Interviewer: What is the target?

Designer: It is 5-formyltetrahydrofolate cyclo-ligase from Bacteroidota, an enzyme of folate metabolism. The structures and binding effects we discuss are all computed, not measured.

Interviewer: The target sequence is: MLEKLEQHPKFASARTVLLYYSLDDEVQTHDFVEKWHRQKTVLLPVVKGDELELRIYTGRQNLKIGEAYHIEEPTGEAFTAYEKIDLAIIPGVSFDARGNRLGRGKGYYDKLLPLLHSYNIGICYNFQINEKLPVEPFDRRMDEVWTENGILK

The starting minibinder, 88 residues long, is: SRMLSNEEFDALFERFLEEFDKELNKYLRRHGLDPEGEESERDRRRMKRELRDFFRSAKKRVKESGSLRLQENFLRWLEKGAKNRFKR

Modelled complex:
């Protein structure tokens, strides 16, 4: 999946990308993050209160176990120039073929996504595809949705 | 390995929901909310309804695919997903 994403024109031309640092129940991103941080500005989200703060990833040696969630978090500077983010890879509980996303219920990406001007690609396993997800007014749709079986949208 | 039965998947999902309740309680307390409060219980019921709908759809996709690799990823989601849901 991610090897094909490298060939995507929007990824190839992107200078600043928002990725995620996968949990063990998600499509795995650790090697992809490590590969590309040397060639692009790679941002990872960190939970801060009720929101996501974006931080620059600068290598595994600069990750730190977060106190609240005991997960690895980047220690780089906060990045707030959201309009400069060219492409974002977005996780979710579920996606549909129209690009709708179901999150984990805490609204983190729901608050972040409206601030982004990026091309947004949702990635998940095929079992996470739903035929029809409930939508709310003003929800931002993914521009594409990818699974291990190919591009759905 | 083999494709699990509906009964086997359903048993795993009941375990998932037990862990979900436990982790949701921790999350609510960490944010200064009463896990037994009216708003918290409304949110819990909504989230569980969404999870049940997701589980039924995901189970159907896995079983119809016949893919043991897709099942493996789904089993990992069932094992880890409740706790991970509150990490990001």
């Amino acid at each position: 999946m991610l090897e094909k994403l490298e060939q995507h024109p929007k990824f190839a031309s992107a200078r600043t990308v928002l990725l995620y640092y996968s949990l063990d129940d998600e499509v795995q991103t650790h090697d992809f993050v490590e590969k590309w941080h040397r060639q692009k500005t790679v941002l990872l989200p960190v939970v801060k209160g009720d929101e996501l703060e974006l931080r620059i990833y600068t290598g595994r040696q600069n990750l730190k176990i977060g106190e609240a969630y005991h997960i690895e978090e980047p220690t780089g500077e906060a990045f707030t120039a959201y309009e400069k983010i060219d492409l974002a890879i977005i996780p979710g509980v579920s996606f549909d073929a129209r690009g709708n996303r179901l999150g984990r219920g805490k609204g983190y990406y729901d608050k972040l996504l409206p601030l982004l001007h990026s091309y947004n690609i949702g990635i998940c396993y095929n079992f996470q595809i739903n035929e029809k997800l409930p939508v709310e007014p003003f929800d931002r749709r993914m521009d594409e949705v990818w699974t291990e079986n190919g591009i759905l949208k | 390995s083999r494709m699990l039965s509906n009964e086997e998947f359903d048993a795993l999902f009941e375990r998932f929901l037990e862990e979900f309740d436990k982790e949701l309680n921790k999350y609510l307390r960490r944010h200064g909310l009463d896990p037994e409060g009216e708003e918290s219980e409304r949110d819990r019921r909504r989230m569980k309804r969404e999870l049940r709908d997701f589980f039924r759809s995901a189970k159907k996709r896995v079983k119809e695919s016949g893919s043991l690799r897709l099942q493996e990823n789904f089993l990992r989601w069932l094992e880890k997903g409740a706790k991970n849901r509150f990490k990001r």

Where does it sit?

Designer: Binder helices 2 and 3 meet around target F127, beside Y125, N126 and I129. Helix 3 and the tail continue along the target's acidic L23 to E26 loop and its basic R104 to K106 loop. Helix 1 touches target Y69 and K106.

Interviewer: Binder F54 rests against target V93, S94, F127 and Q128. Is the F54H design a stronger or weaker binder than the parent sequence, meaning the best so far?

Designer: Much weaker, by prediction. Histidine keeps target V93 and Q128 but loses S94 and F127. Its smaller, more polar ring probably fills this largely hydrophobic patch poorly.

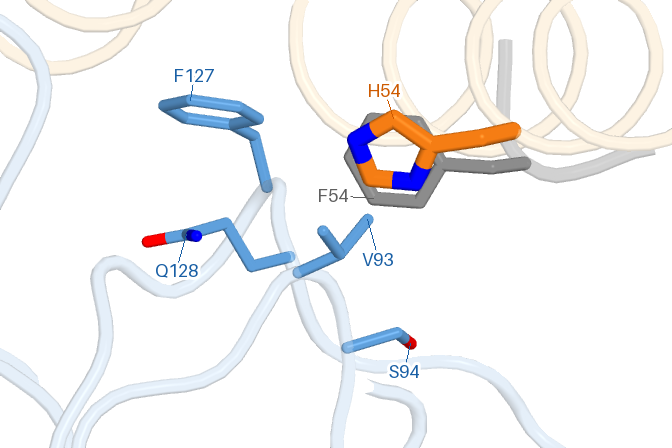
F54H beside target V93, S94, F127 and Q128, with the old side chain gray, the new one orange and target residues blue. Each close-up shows one of several predicted models, with close polar atoms joined by dashes; only those that persist from model to model count as bonds in the text.

Interviewer: Binder R61 hydrogen-bonds to target N126 and the I129 backbone and touches F127, while binder N73 touches target Y125 and F127. My colleague thinks R61M/N73S binds more poorly. Do you agree?

Designer: Yes, predicted binding is far poorer. Both new residues keep the packing, but methionine cannot make arginine's hydrogen bonds. That may contribute, though serine's effect cannot be separated out.

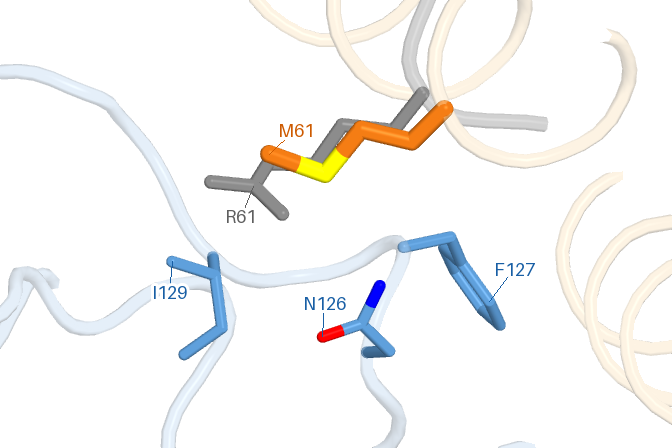
R61M with target N126, F127 and I129.

Interviewer: Binder R69, in helix 3, has no lasting target contact. Would R69Q compromise the hold?

Designer: Unlikely; the modelled hold tightens, and R69Q joins the parent sequence. Glutamine makes no lasting contact either, and binder R85 loses some, so the contacts do not explain the gain.

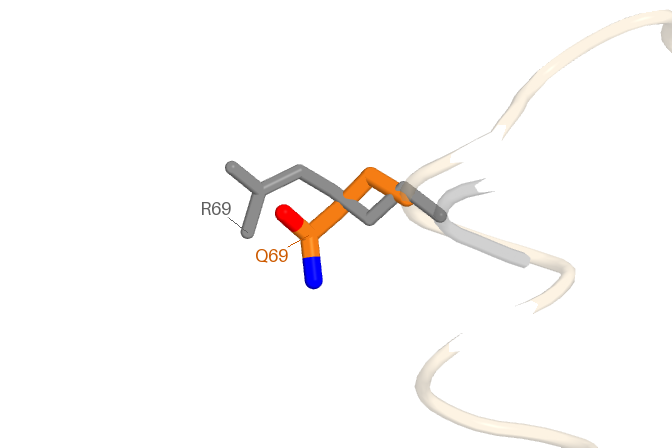
R69Q, with no target residue near enough to draw.

Interviewer: Binder F74, also in helix 3, lies against target F127. How would you describe the impact of F74L?

Designer: Strongly negative, the predictions say. Leucine still touches target F127, but binder V62 no longer does. The broad aromatic ring may support the packing around F127 in a way leucine cannot.

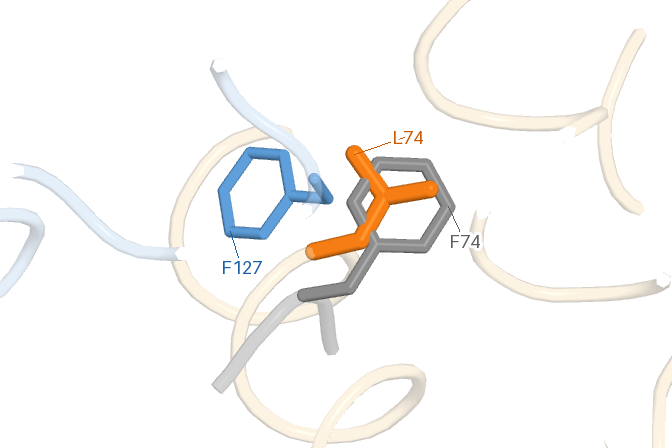
F74L with target F127.

Interviewer: Back to binder R61, which bonds to the side chain and backbone of target N126. Does R61K hold on as well as the parent sequence?

Designer: No, it is predicted to hold less well. Lysine touches target F127 and bonds to the I129 backbone, but loses N126. Positive charge alone seems insufficient to replace arginine in this setting.

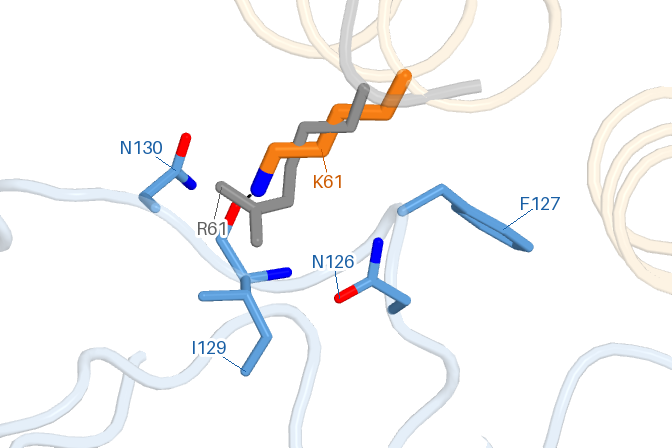
R61K with target N126, F127, I129 and N130.

Interviewer: Binder H31 grazes target Y69, and binder N84 hydrogen-bonds to target D24 and D25. Is H31W/N84H beneficial, detrimental or neutral?

Designer: Detrimental, by a large computed margin. Tryptophan reaches target G49 and D50. Histidine still lies against target L23 and D25 but bonds to neither aspartate. The compact amide probably suits that acidic loop better, although either replacement could be responsible.

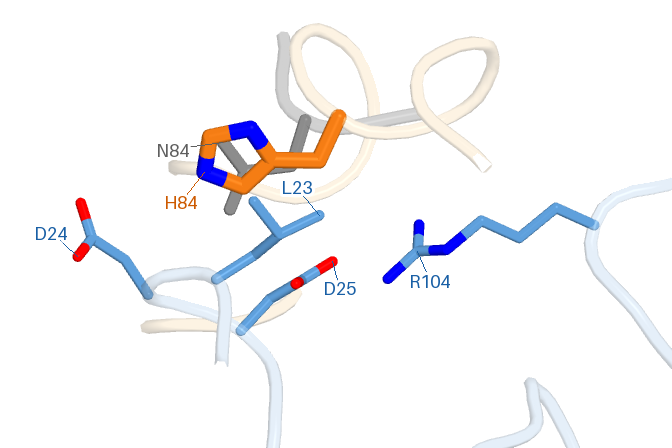
N84H with target L23, D24, D25 and R104.

Interviewer: Binder L70 contacts target N126 and F127, and binder N73 contacts target Y125. Is L70Q/N73E a stronger binder or a weaker one?

Designer: Neither; predicted binding is equivalent, so the parent sequence stays. Glutamine only brushes the target, while glutamate adds contact with target F127 but approaches the like-charged E148. Gains and losses may cancel.

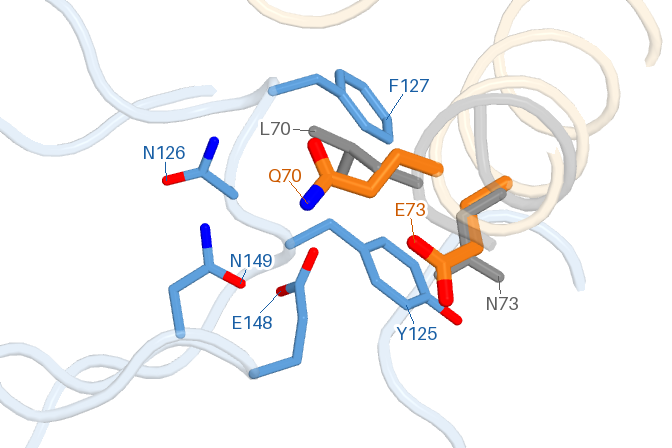
L70Q/N73E with target Y125, N126, F127, E148 and N149.

Interviewer: L33E/N73H changes binder N73 again, along with a loop leucine that has no persistent target contact. Is my colleague justified in expecting poorer binding?

Designer: No, it is predicted to bind more strongly, and both replacements carry forward. Binder E33 makes no persistent contact, while H73 lies against target Y125 and F127. A ring plausibly suits those aromatic neighbours, but neither replacement can take sole credit.

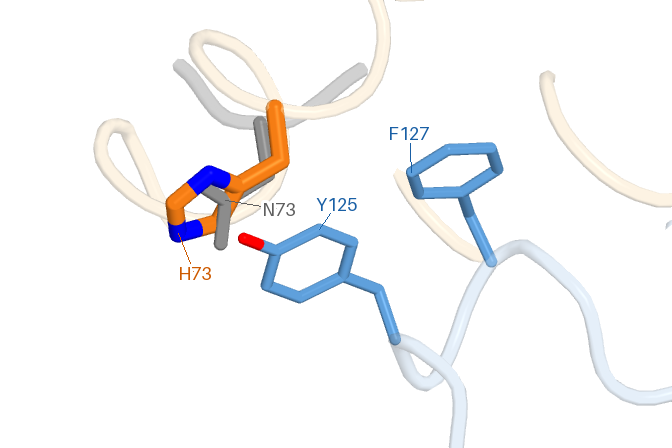
N73H with target Y125 and F127.

Interviewer: Binder A58, in helix 2, sits against target F127, which binder H73 also touches. Would A58F/H73T compromise the hold?

Designer: Yes, severely, by prediction. No reliable bound arrangement emerges, so there are no new contacts to read. Phenylalanine may be too large for alanine's space, and losing the histidine ring could also matter.

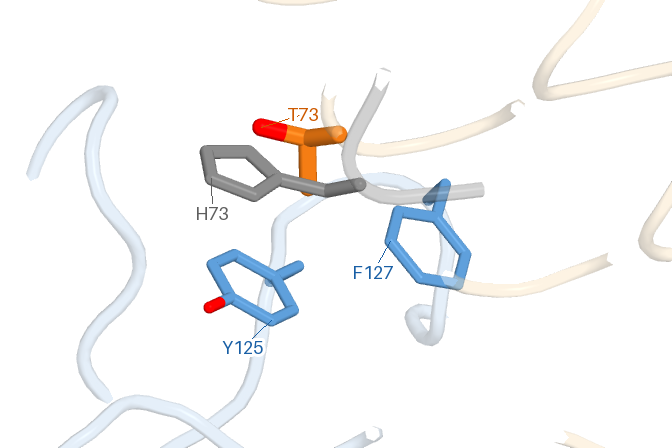
H73T with target Y125 and F127.

Interviewer: In the binder's tail, K87 touches target L23 and I71, and R88 forms a salt bridge with target E26 near the like-charged R104. What is the impact of K87V/R88W?

Designer: Negligible in the predictions, so neither is kept. Valine retains target I71, and tryptophan lies against target V47, I71, R104 and Y108. That packing may merely compensate for the lost salt bridge.

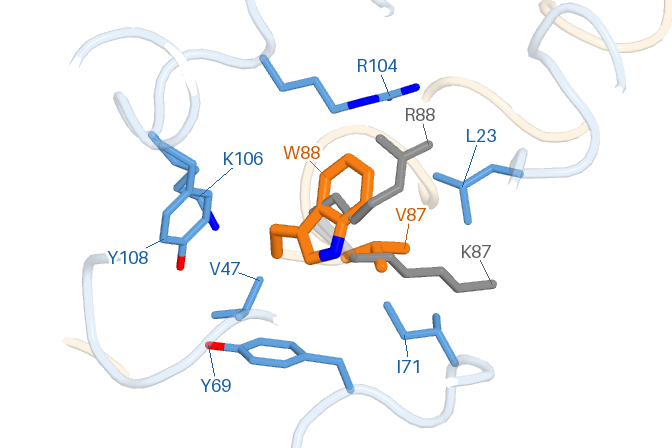
K87V/R88W with target L23, V47, Y69, I71, R104, K106 and Y108.

Interviewer: Binder R88 also leans on target L23. With R88M alone, does the design hold on as well as before?

Designer: Yes, about as well, as modelled. The salt bridge disappears, and methionine's backbone hydrogen-bonds to target Y108. The bridge to target E26 therefore appears dispensable.

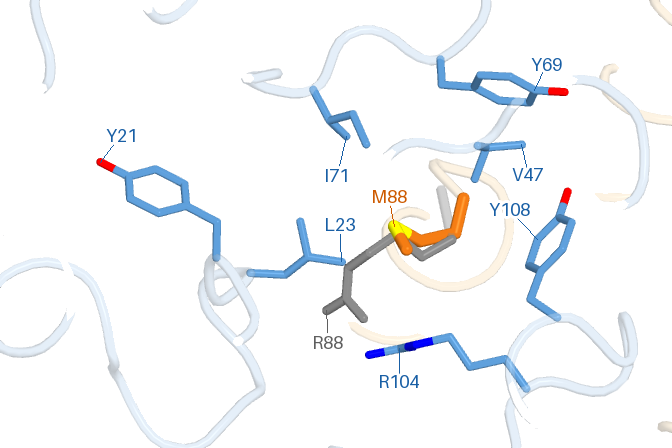
R88M with target Y21, L23, V47, Y69, I71, R104 and Y108.

Interviewer: Binder A58 meets target F127, whereas binder F86 only skims target Y69 and K106. Choose a label for A58Y/F86Q: beneficial, detrimental or neutral.

Designer: Highly detrimental, as computed, with no dependable placement of the binder. A second bulky ring at binder position 58 suggests crowding against target F127, though glutamine's part is unresolved.

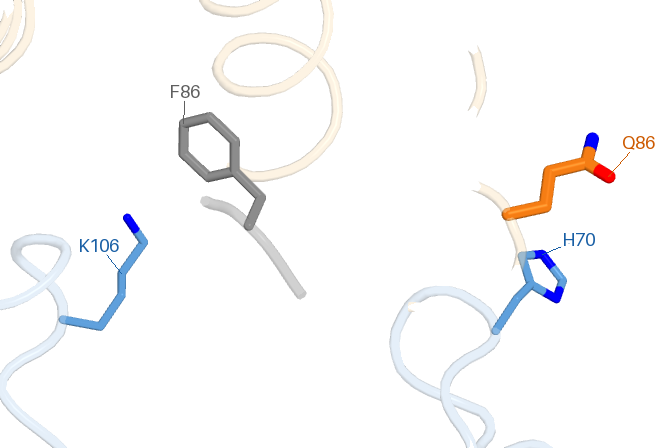
F86Q laid onto the parent's pose, with target H70 and K106.

Interviewer: E50H/F86Y changes that same binder phenylalanine and E50, in helix 2, which lightly touches target L102. Stronger or weaker?

Designer: Neither; expected binding is about equal. Histidine has no stable target contact, and tyrosine settles against target K106. Both positions seem peripheral enough to accept these replacements, which are not kept.

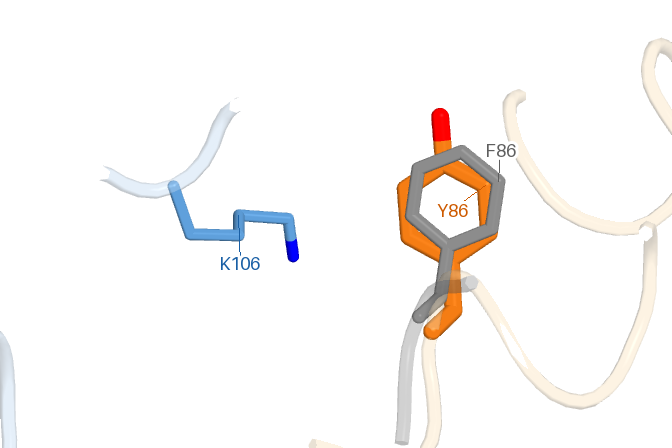
F86Y with target K106.

Interviewer: Binder Y27, in helix 1, rests on target K106. My colleague suspects Y27F binds more poorly. What is your opinion?

Designer: Predicted binding is comparable. Phenylalanine rests on the same lysine, suggesting that the ring supplies the contact and the hydroxyl adds little.

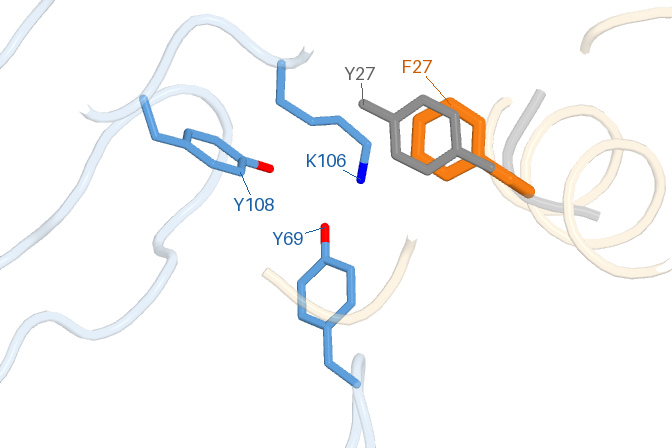
Y27F with target Y69, K106 and Y108.

Interviewer: Binder R85, late in helix 3, hydrogen-bonds to the backbone of target R104, and binder R88 pairs with target E26. Would R85P/R88E loosen the hold?

Designer: Unlikely; the modelled hold stays about the same. Proline hardly reaches target R104, and binder N84 loses its bonds to target D24 and D25. However, glutamate forms a salt bridge with target R101 and contacts R104, Y108 and Y109, while binder helix 1 gains hydrogen bonds. One set of interactions apparently substitutes for another.

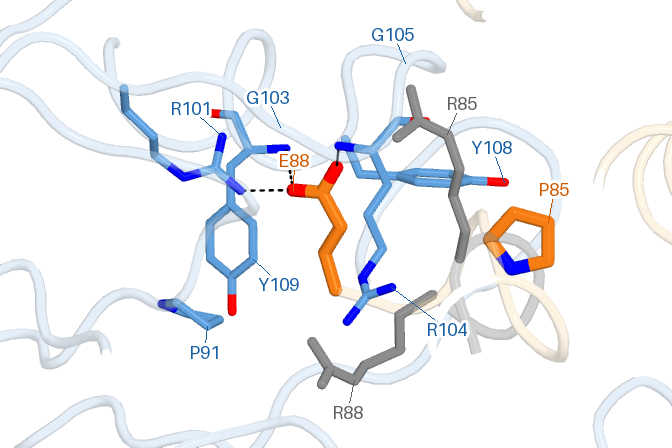
R85P/R88E with target P91, R101, G103, R104, G105, Y108 and Y109.

Interviewer: Binder R30 now just grazes target Y69, and binder A58 remains against target F127. How would you describe the effect of R30D/A58I?

Designer: Very negative, according to the predictions, which yield no trustworthy complex. Every design that enlarges A58 shares this result, pointing to a tight space, although each also carries another replacement.

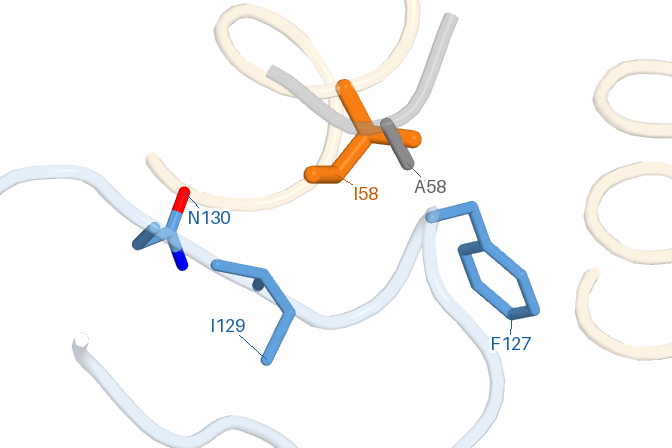
A58I with target F127, I129 and N130.

Interviewer: Binder L70 still lies against target N126 and F127. Does the L70D design hold on as well?

Designer: Yes, and it is predicted to hold better, so it becomes the parent sequence. Aspartate hydrogen-bonds to target N126, while binder S57 and H73 gain bonds to target N130 and E148, respectively. This polar network probably outweighs the lost F127 contact and aspartate's closeness to the negative E148.

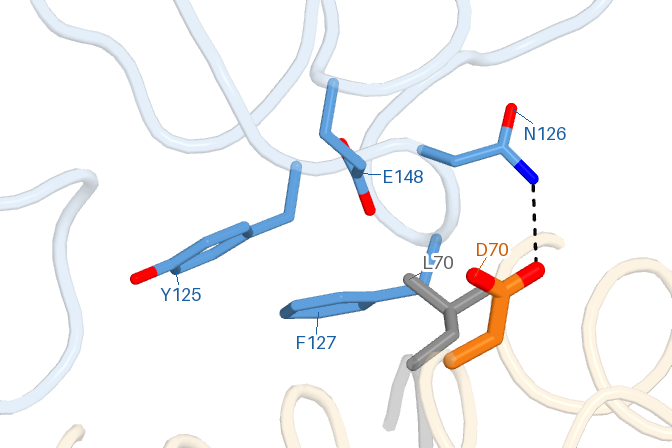
L70D with target Y125, N126, F127 and E148.

Interviewer: In this parent, binder R61 bonds to target N126 and lies along N126, F127 and I129. Is R61V beneficial, detrimental or neutral?

Designer: Neutral, by prediction, so arginine stays. Valine touches target N126 and F127 without hydrogen bonds, so arginine's bonds are not always needed. Perhaps binder D70 now satisfies N126, or valine packs more favorably than lysine; the differing parents leave that open.

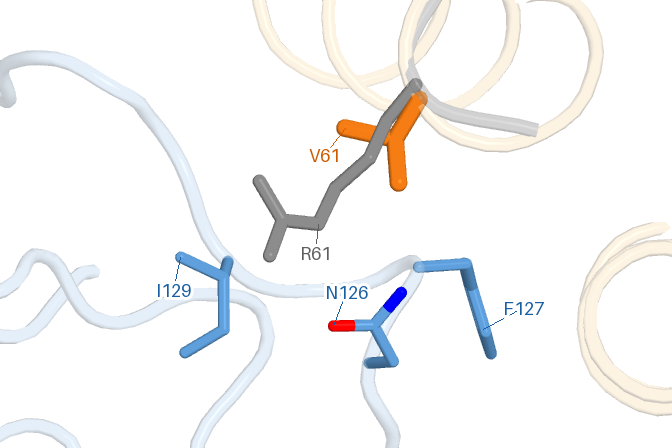
R61V with target N126, F127 and I129.

Interviewer: Which design is best overall?

Designer: The one carrying L33E/R69Q/L70D/N73H, which has a confidently modelled interface and is predicted to bind far better than the start.

Its sequence is: SRMLSNEEFDALFERFLEEFDKELNKYLRRHGEDPEGEESERDRRRMKRELRDFFRSAKKRVKESGSLQDQEHFLRWLEKGAKNRFKR

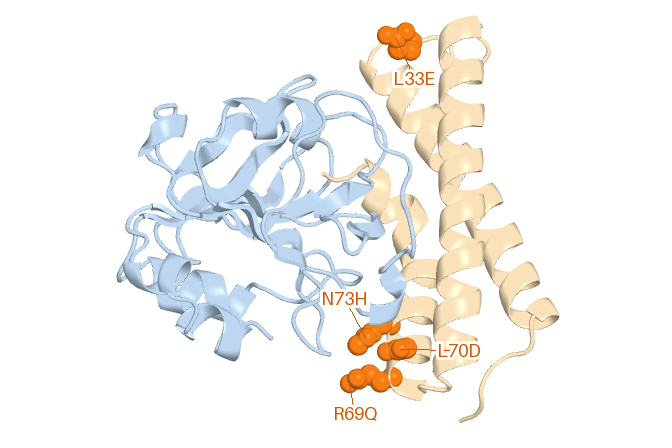
The whole final complex, with the target pale blue, the binder pale orange and side chains that differ from the start as orange spheres.

Interviewer: What does this target want from a binder?

Designer: The predictions favor a close fit around target F127, with phenylalanines at binder positions 54 and 74 and a small alanine at 58. Beside that core they favor polar partners for target N126 and E148: aspartate at binder 70 and histidine at 73, the latter introduced together with E33. Arginine serves at binder 61, though valine does about as well with D70 present. Glutamine is preferred to arginine at binder 69, for reasons the contacts do not reveal.

Farther along, binder N84 suits the target's acidic loop, but its bonds appear replaceable. Binder positions 85, 87 and 88 tolerate quite different side chains, and 27 and 86 accept either phenylalanine or tyrosine. The predictions argue against histidine at 54, leucine at 74, lysine at 61, the pairs R61M/N73S and H31W/N84H, and probably anything bulky at 58.